# Substitutions in a minibinder against a DUF4160 domain-containing protein

The target is a DUF4160 domain-containing protein from the Terrabacteria group.

Target sequence: MKVMLKEYSWKGVFILPEISLFFGIRITINYSYHMPPHFHAEYNGDRALIDIMDVKVLKGMLPKRQLKLVLAWAELHKDELIQNWELSRSHERLNKISPLS

Starting binder sequence: SEREKFEKKLARAAKANKGKVNLGMFASEAVLVGDSQDEIFEAFVKAGVDVPDSALRKKIARYWKVFKKVEKQVDEEHGDDNQ

This is the structural model for those sequences.
């Protein structure tokens, strides 16, 4: 996360680049070595951490409809999510992933 | 009903765009409200969506498989049918 920490410190504003956006749901990845591979989904102030490998909620919550959309999207793009997790672990630039639309 | 809202939205989009619609978006919405793959297919055809039948059936089948797995998981974990 040194690249993200550098960006935060350098700009004075923390900006989490989204890797996908669909149905008003924002997807980001923020690497944490203490957790299994996961991504963040945010909708109208609700947030959830989703396990990439098991495609399930690790923490937080989303409304049922949005959760179904996020989990379906994750199943469809699992390989790309795994790749982005590895890129984040290596402090490399992440790839955009096609939205559910 | 949610099914009727979906069908109106799909019909409106197909009419506005000469049958060209965002298949990923509408397939996602369709499988959330549809009772079967055949009903969803027929709804797209009735709306005038301009996609070859085989490609449309393939898209619906893929999304159906994925969404039904996910819906079962979510419904079992939350248990509440009212939102």
């Amino acid at each position: 996360m040194k690249v993200m920490l550098k960006e935060y410190s350098w700009k004075g504003v923390f900006i989490l680049p989204e890797i996908s956006l669909f149905f008003g749901i924002r997807i980001t990845i923020n690497y944490s070595y203490h957790m299994p591979p996961h991504f963040h989904a945010e909708y109208n102030g609700d947030r959830a951490l989703i396990d990439i490998m098991d495609v399930k909620v690790l923490k937080g919550m989303l409304p049922k409809r949005q959760l179904k959309l996020v989990l379906a999207w994750a199943e469809l793009h699992k390989d790309e999510l795994i790749q982005n997790w590895e890129l984040s672990r290596s402090h490399e630039r992440l790839n955009k992933i096609s939205p559910l639309s | 009903s949610e099914r009727e809202k979906f069908e109106k939205k799909l019909a409106r989009a197909a009419k506005a765009n000469k049958g060209k619609v965002n298949l990923g978006m509408f397939a996602s919405e369709a499988v959330l409200v549809g009772d079967s793959q055949d009903e969803i297919f027929e709804a797209f055809v009735k709306a005038g969506v301009d996609v070859p039948d085989s490609a449309l059936r393939k898209k619906i089948a893929r999304y159906w498989k994925v969404f039904k797995k996910v819906e079962k998981q979510v419904d079992e974990e939350h248990g509440d049918d009212n939102q």

All structures and effects on binding described here come from computation rather than experiment.

## 1. V74W

In the V74W variant, the binder's predicted hold on the target is weaker. Binder Val74, in helix 4, rests against target Lys64, Leu67 and Lys68, whereas tryptophan reaches only the first two. Binder Gln73 also loses its hydrogen bond and Asp75 a salt bridge, suggesting that the large ring displaces its neighbours. The starting design remains the template, the best design so far.

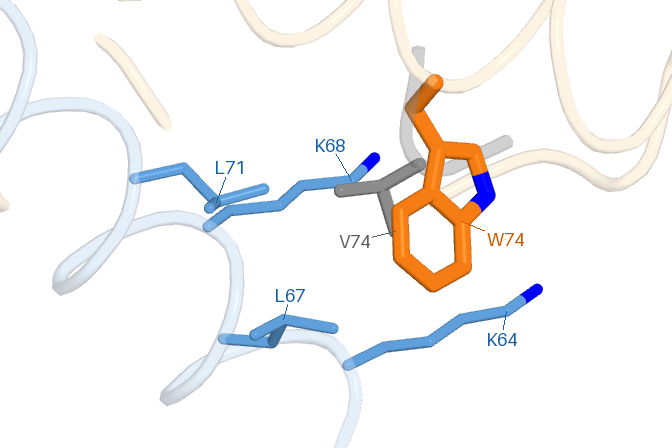
V74W is shown beside target Lys64, Leu67, Lys68 and Leu71, with the old side chain gray, the new one orange and target residues blue. Here and below, any dashes link polar atoms that lie close in one sampled model; only those that persist from model to model count as bonds in the text.

## 2. V70A

V70A leaves the design a stronger binder in the model. Alanine retains all three target partners of this helix 4 position, Lys68, Leu71 and Ala72. Binder Tyr63 and Phe67 gain contact with target Leu100, and binder Lys69 settles against target Glu75. The smaller side chain may let the helix sit closer. This variant becomes the template.

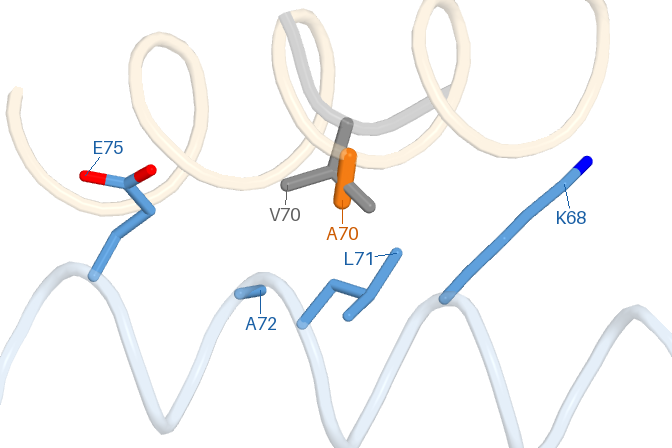
V70A is shown with target Lys68, Leu71, Ala72 and Glu75.

## 3. K18P+N22D+S28A+V66I

The binder is changed by K18P+N22D+S28A+V66I, and a large predicted impairment follows. Binder position 18 has no stable target contact before or after, while positions 22 and 28 release target Ser101 and Phe23, respectively. Binder Ile66 keeps valine's partners, but nearby Arg62 and Tyr63 lose target Leu76 and Leu100, respectively. Any of these losses may contribute.

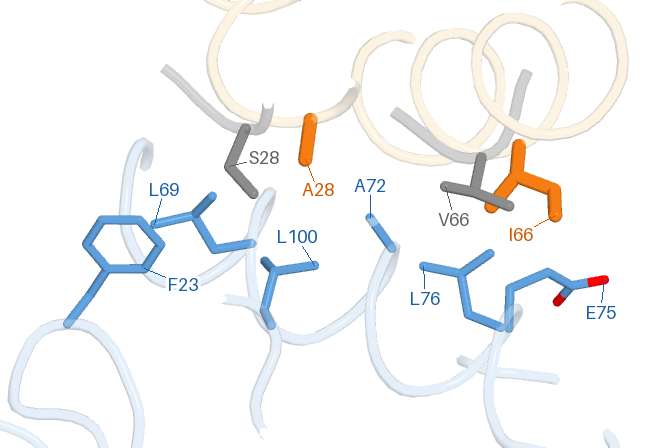
V66I and S28A are shown with target Phe23, Ala72, Glu75, Leu76 and Leu100.

## 4. S28V+E29W+V66W+E71Q

In the S28V+E29W+V66W+E71Q variant, the modelled hold on the target is much weaker. The binder shifts, its Trp66 meeting target Leu71 in place of Leu76. Binder Val28 keeps target Phe23, but binder residues 25 and 29 lose it, and neutral Gln71 cannot form the salt bridge to target Lys68. Bulk at binder position 66 is one possible cause of the shift.

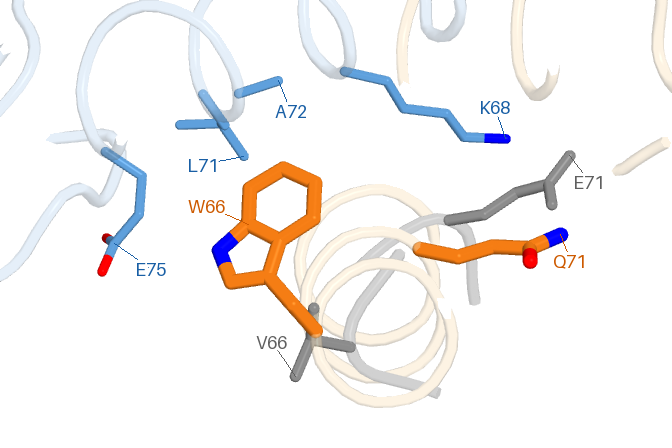
V66W and E71Q are shown with target Lys68, Leu71, Ala72 and Glu75, the old binder superposed on the new pose.

## 5. L32W+F67L+E77L+H78W

L32W+F67L+E77L+H78W yields what is predicted to be a much weaker binder. Binder Trp32 keeps leucine's partners, Leu77 and Trp78 reach more of the target, and binder Leu67 retains only target Ala72. Meanwhile, binder Ser28 and Glu29 lose target Phe23. The gains at the end of helix 4 apparently fail to offset losses elsewhere.

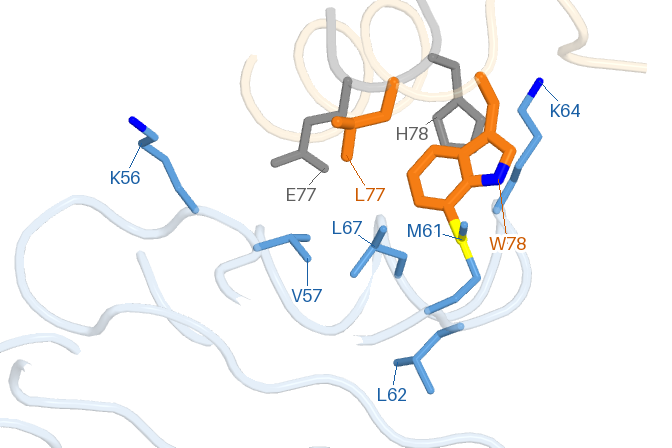
H78W and E77L are shown with target Val57, Met61, Lys64 and Leu67.

## 6. V66I

The binder is changed by V66I alone, and computed binding is severely impaired. Like valine, isoleucine at this helix 4 site contacts target Ala72, Glu75 and Leu76. However, binder Tyr63 loses its packing and hydrogen bond with target Leu100, and binder Lys69 no longer lies against target Glu75. One extra carbon seems enough to disturb a close fit.

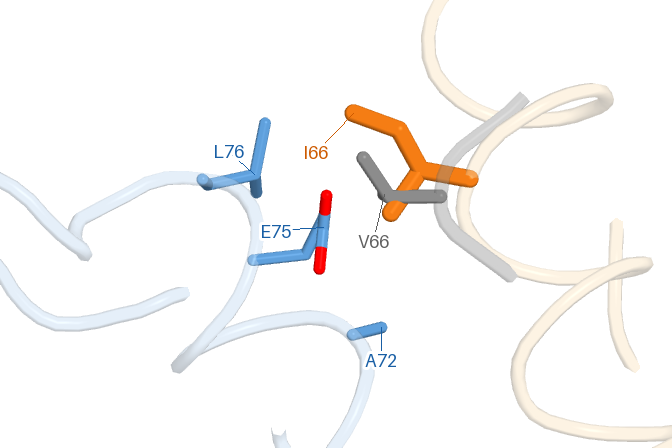
V66I is shown with target Ala72, Glu75 and Leu76.

## 7. L32A+Y63L+K69V+V74S

In the L32A+Y63L+K69V+V74S variant, the binder's expected hold is far weaker. Binder Ala32 and Val69 make no lasting target contact, and the salt bridge to target Glu75 disappears. Binder Leu63 lacks the hydroxyl with which tyrosine can bond to the backbone of target Leu100. New hydrogen bonds, including one from binder Ser74 to the target Lys64 backbone, do not appear to compensate.

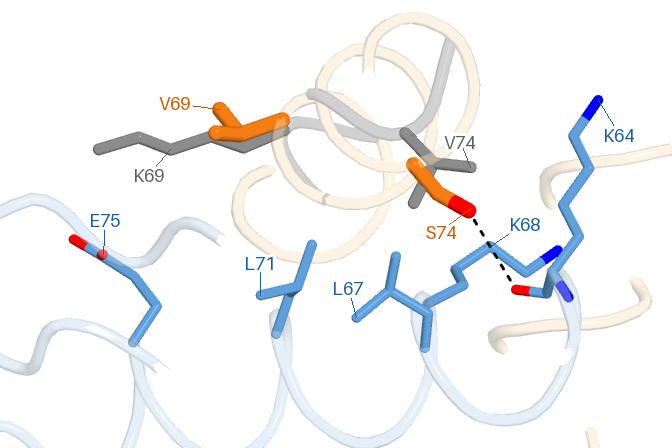
V74S and K69V are shown with target Lys64, Leu67, Lys68 and Glu75.

## 8. S28W+E71H+Q73F+V74Y

S28W+E71H+Q73F+V74Y leaves a far weaker binder by prediction. The variant cannot be placed reliably, so its contacts are unknown. In the template, binder Ser28 touches target Phe23, binder Glu71 pairs with target Lys68, and binder Gln73 and Val74 also lie against the target. Four aromatic rings may be too bulky for these sites.

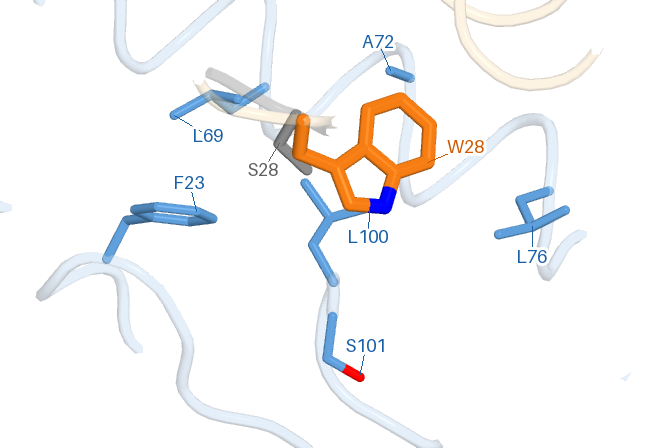
S28W is shown with target Phe23, Leu69, Ala72, Leu76 and Leu100.

## 9. S28Q+R62V+A70Y+H78E

The binder is changed by S28Q+R62V+A70Y+H78E, with a steep fall in predicted binding. All four original residues touch the target, but no dependable arrangement emerges for their replacements. Binder Tyr70 is a plausible source of crowding, since alanine there already meets target Lys68, Leu71 and Ala72, although its effect is not isolated.

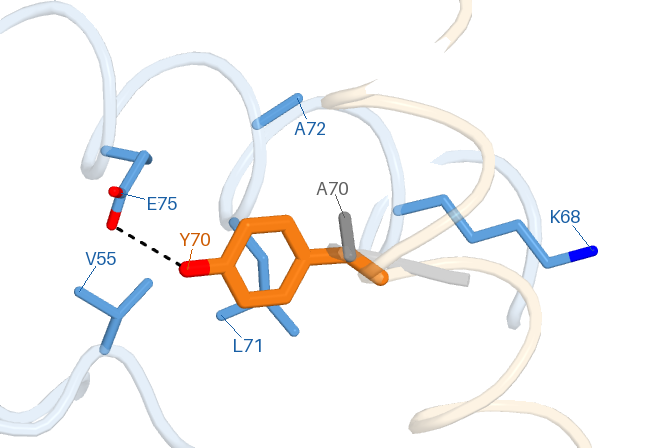
A70Y is shown with target Val55, Lys68, Leu71, Ala72 and Glu75.

## 10. A70V+E71Q+V74D+E77N

In the A70V+E71Q+V74D+E77N variant, the computed hold is much weaker. The binder's placement is too uncertain to assign contacts. The substitutions restore bulk at binder position 70, remove the charge that pairs with target Lys68, and put a carboxylate where valine meets target Leu67. Each could be costly, whereas binder Glu77 has only marginal contacts to lose.

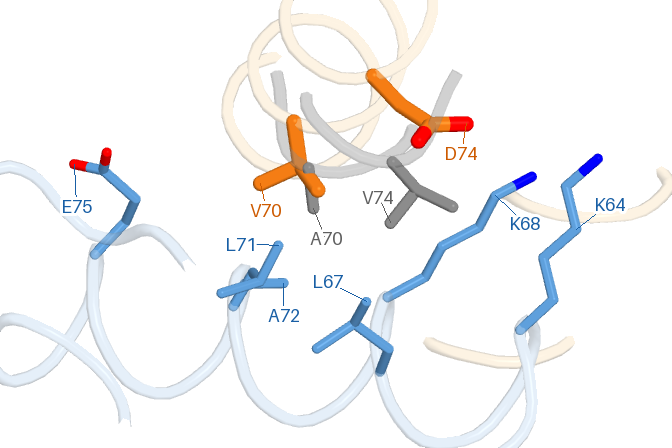
A70V and V74D are shown with target Lys64, Leu67, Lys68, Leu71 and Ala72.

## 11. K20Q+F67L+D75N+H78Y

K20Q+F67L+D75N+H78Y makes the design a stronger predicted binder. Binder Leu67 keeps target Leu69 and Ala72 but gives up Leu100. Binder Tyr78 lies against target Leu67, whereas histidine meets target Lys64. Binder Asn75 only grazes the target, and Gln20 stays outside the interface. An aromatic ring on leucine may help outweigh the lost salt bridge between binder Glu71 and target Lys68, but no single substitution can be credited. All four enter the template.

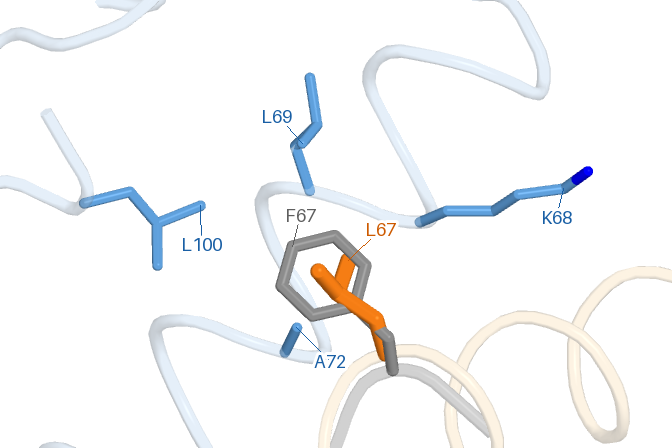
F67L is shown with target Lys68, Leu69, Ala72 and Leu100.

## 12. E76A

The binder is changed by E76A, with essentially no net effect on modelled binding. Neither glutamate nor alanine at this helix 4 position makes a persistent target contact, which probably explains the tolerance. The substitution is not carried forward.

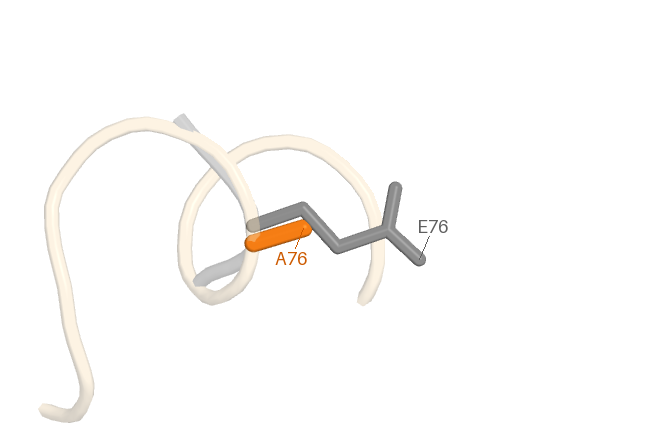
E76A is shown with no target residue near enough to draw.

## 13. G24Y

In the G24Y variant, the predicted hold on the target is far weaker. Glycine in binder helix 2 only brushes target Leu100 and Ser101. Tyrosine contacts target Phe23 and Leu76 and hydrogen-bonds to the backbone of target Leu69 and Trp73. Yet binder Ser28 loses target Phe23, and binder Tyr63 loses target Leu100. The ring appears to gain its contacts by displacing more useful ones.

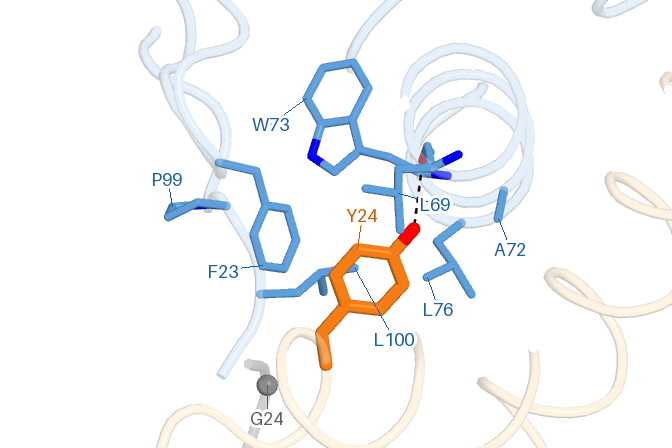
G24Y is shown with target Phe23, Leu69, Trp73, Leu76 and Leu100.

## 14. R62K+Y63E+K69A+E71Q

R62K+Y63E+K69A+E71Q is expected to leave a much weaker binder. Without a trustworthy model of the complex, the explanation rests on the template. Binder Glu63 would offer a charge in place of a ring to hydrophobic target Leu100, and binder Ala69 could not pair with target Glu75. The other two substitutions are chemically milder but may also matter.

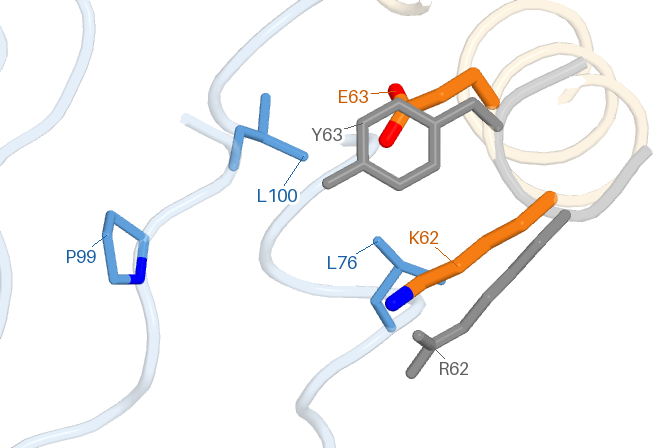
Y63E and R62K are shown with target Leu76, Pro99 and Leu100, the variant superposed on the template's pose.

## 15. A70V

The binder is changed by A70V, and what follows is a large impairment of computed binding. Valine touches the same target residues as alanine, but binder Leu67 loses target Leu69, and binder Lys69 loses its packing against target Glu75. This reversal of variant 2 supports the inference that a small residue here lets its neighbours seat properly.

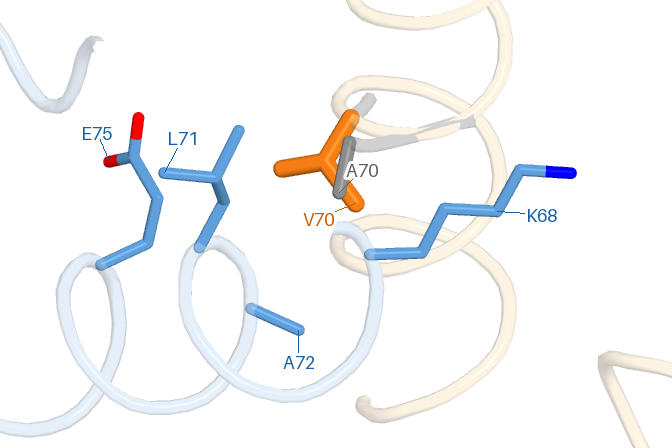
A70V is shown with target Lys68, Leu71, Ala72 and Glu75.

## 16. S28A+L32F+R62G+A70V

In the S28A+L32F+R62G+A70V variant, the modelled hold is much weaker. Binder Ala28 keeps target Phe23, and binder Phe32 adds target Lys68 and Leu69. Binder Gly62, however, gives up target Leu76 and may loosen helix 4. Binder Lys69 again loses its packing on target Glu75, and A70V, unfavorable alone, could account for much of the decline.

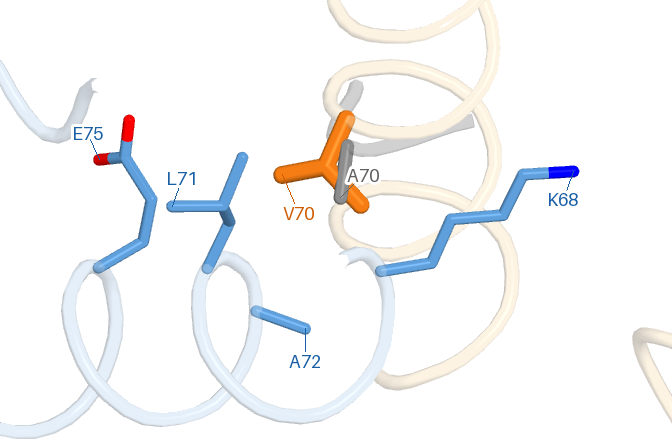
A70V is shown among target Lys68, Leu71, Ala72 and Glu75.

## 17. R62H+Y63F+V66I+L67A

R62H+Y63F+V66I+L67A leaves a weaker binder in the prediction. The binder adopts a different pose, with its Phe63 and Ile66 on target Phe23, its His62 disengaged and its Ala67 scarcely in contact. Removing the tyrosine hydroxyl and most of the leucine side chain may undermine the original arrangement, but the rearrangement obscures individual effects.

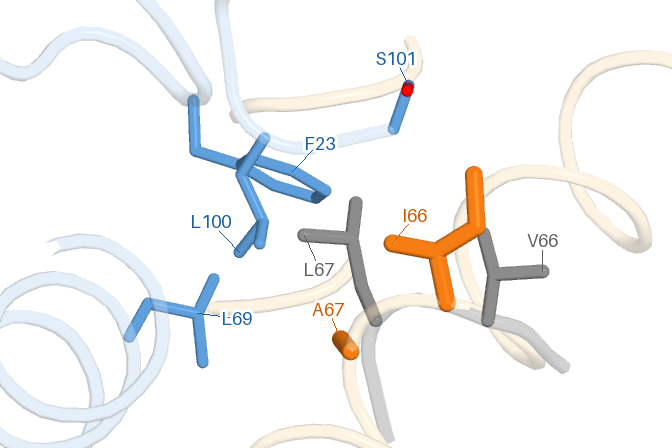
V66I and L67A are shown with target Phe23, Leu69, Leu100 and Ser101, the old binder superposed on the new pose.

## 18. N22L+S28A+V66I+E71D

The binder is changed by N22L+S28A+V66I+E71D, and predicted binding drops sharply. Binder Asp71 gains a salt bridge to target Lys68, but binder Leu22 forfeits the hydrogen bond to target Ser101, and binder Ala28 loses target Phe23. Binder Tyr63 also releases target Leu100, as with V66I alone, suggesting the same crowding.

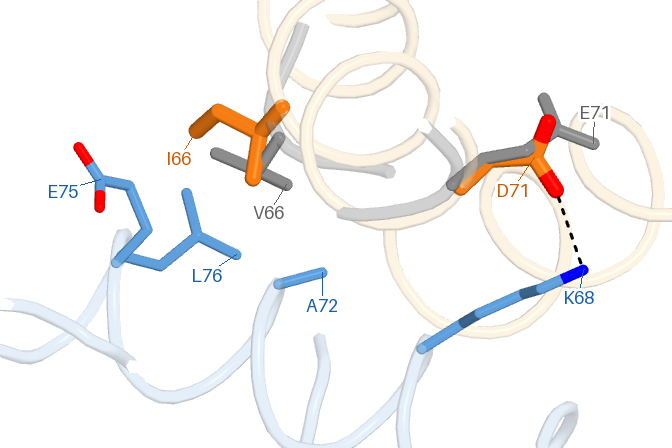
V66I and E71D are shown with target Lys68, Ala72, Glu75 and Leu76.

## Final design and target preferences

The best design is variant 11, which carries K20Q+F67L+V70A+D75N+H78Y relative to the start and is predicted to bind far better, with a confidently modelled interface.

Final binder sequence: SEREKFEKKLARAAKANKGQVNLGMFASEAVLVGDSQDEIFEAFVKAGVDVPDSALRKKIARYWKVLKKAEKQVNEEYGDDNQ

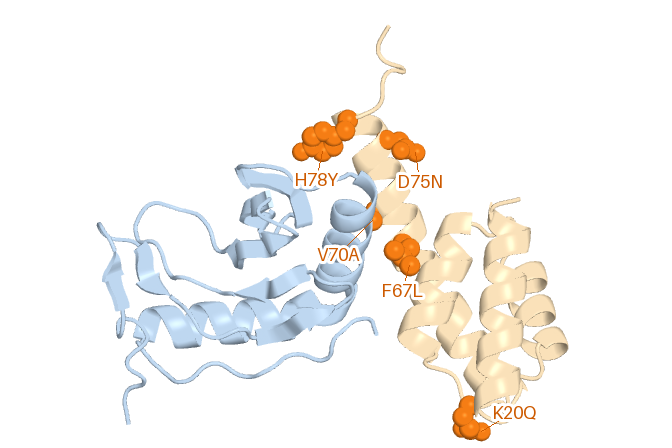
The final complex is shown with the target pale blue, the binder pale orange and side chains that differ from the start as orange spheres.

The predictions favor compact hydrophobic residues along binder helix 4, facing the target helix from Lys64 to Leu76. Single substitutions give the clearest evidence, with alanine preferred to valine at binder position 70, valine to isoleucine at 66, and valine to tryptophan at 74. Binder Leu67 and Tyr78 are favored as part of a combination.

Around this core, the models favor binder Tyr63, whose ring and hydroxyl engage target Leu100, and a positive charge at binder position 69 opposite target Glu75, although neither position is varied alone. The best design also keeps binder Arg62 on target Leu76, binder Met25 and Ser28 on target Phe23, and binder Asn22 bonded to the target Ser101 backbone.

The predictions argue against added bulk at binder positions 24, 66, 70 and 74. A larger side chain there can keep or even extend its own contacts while costing the binder others elsewhere.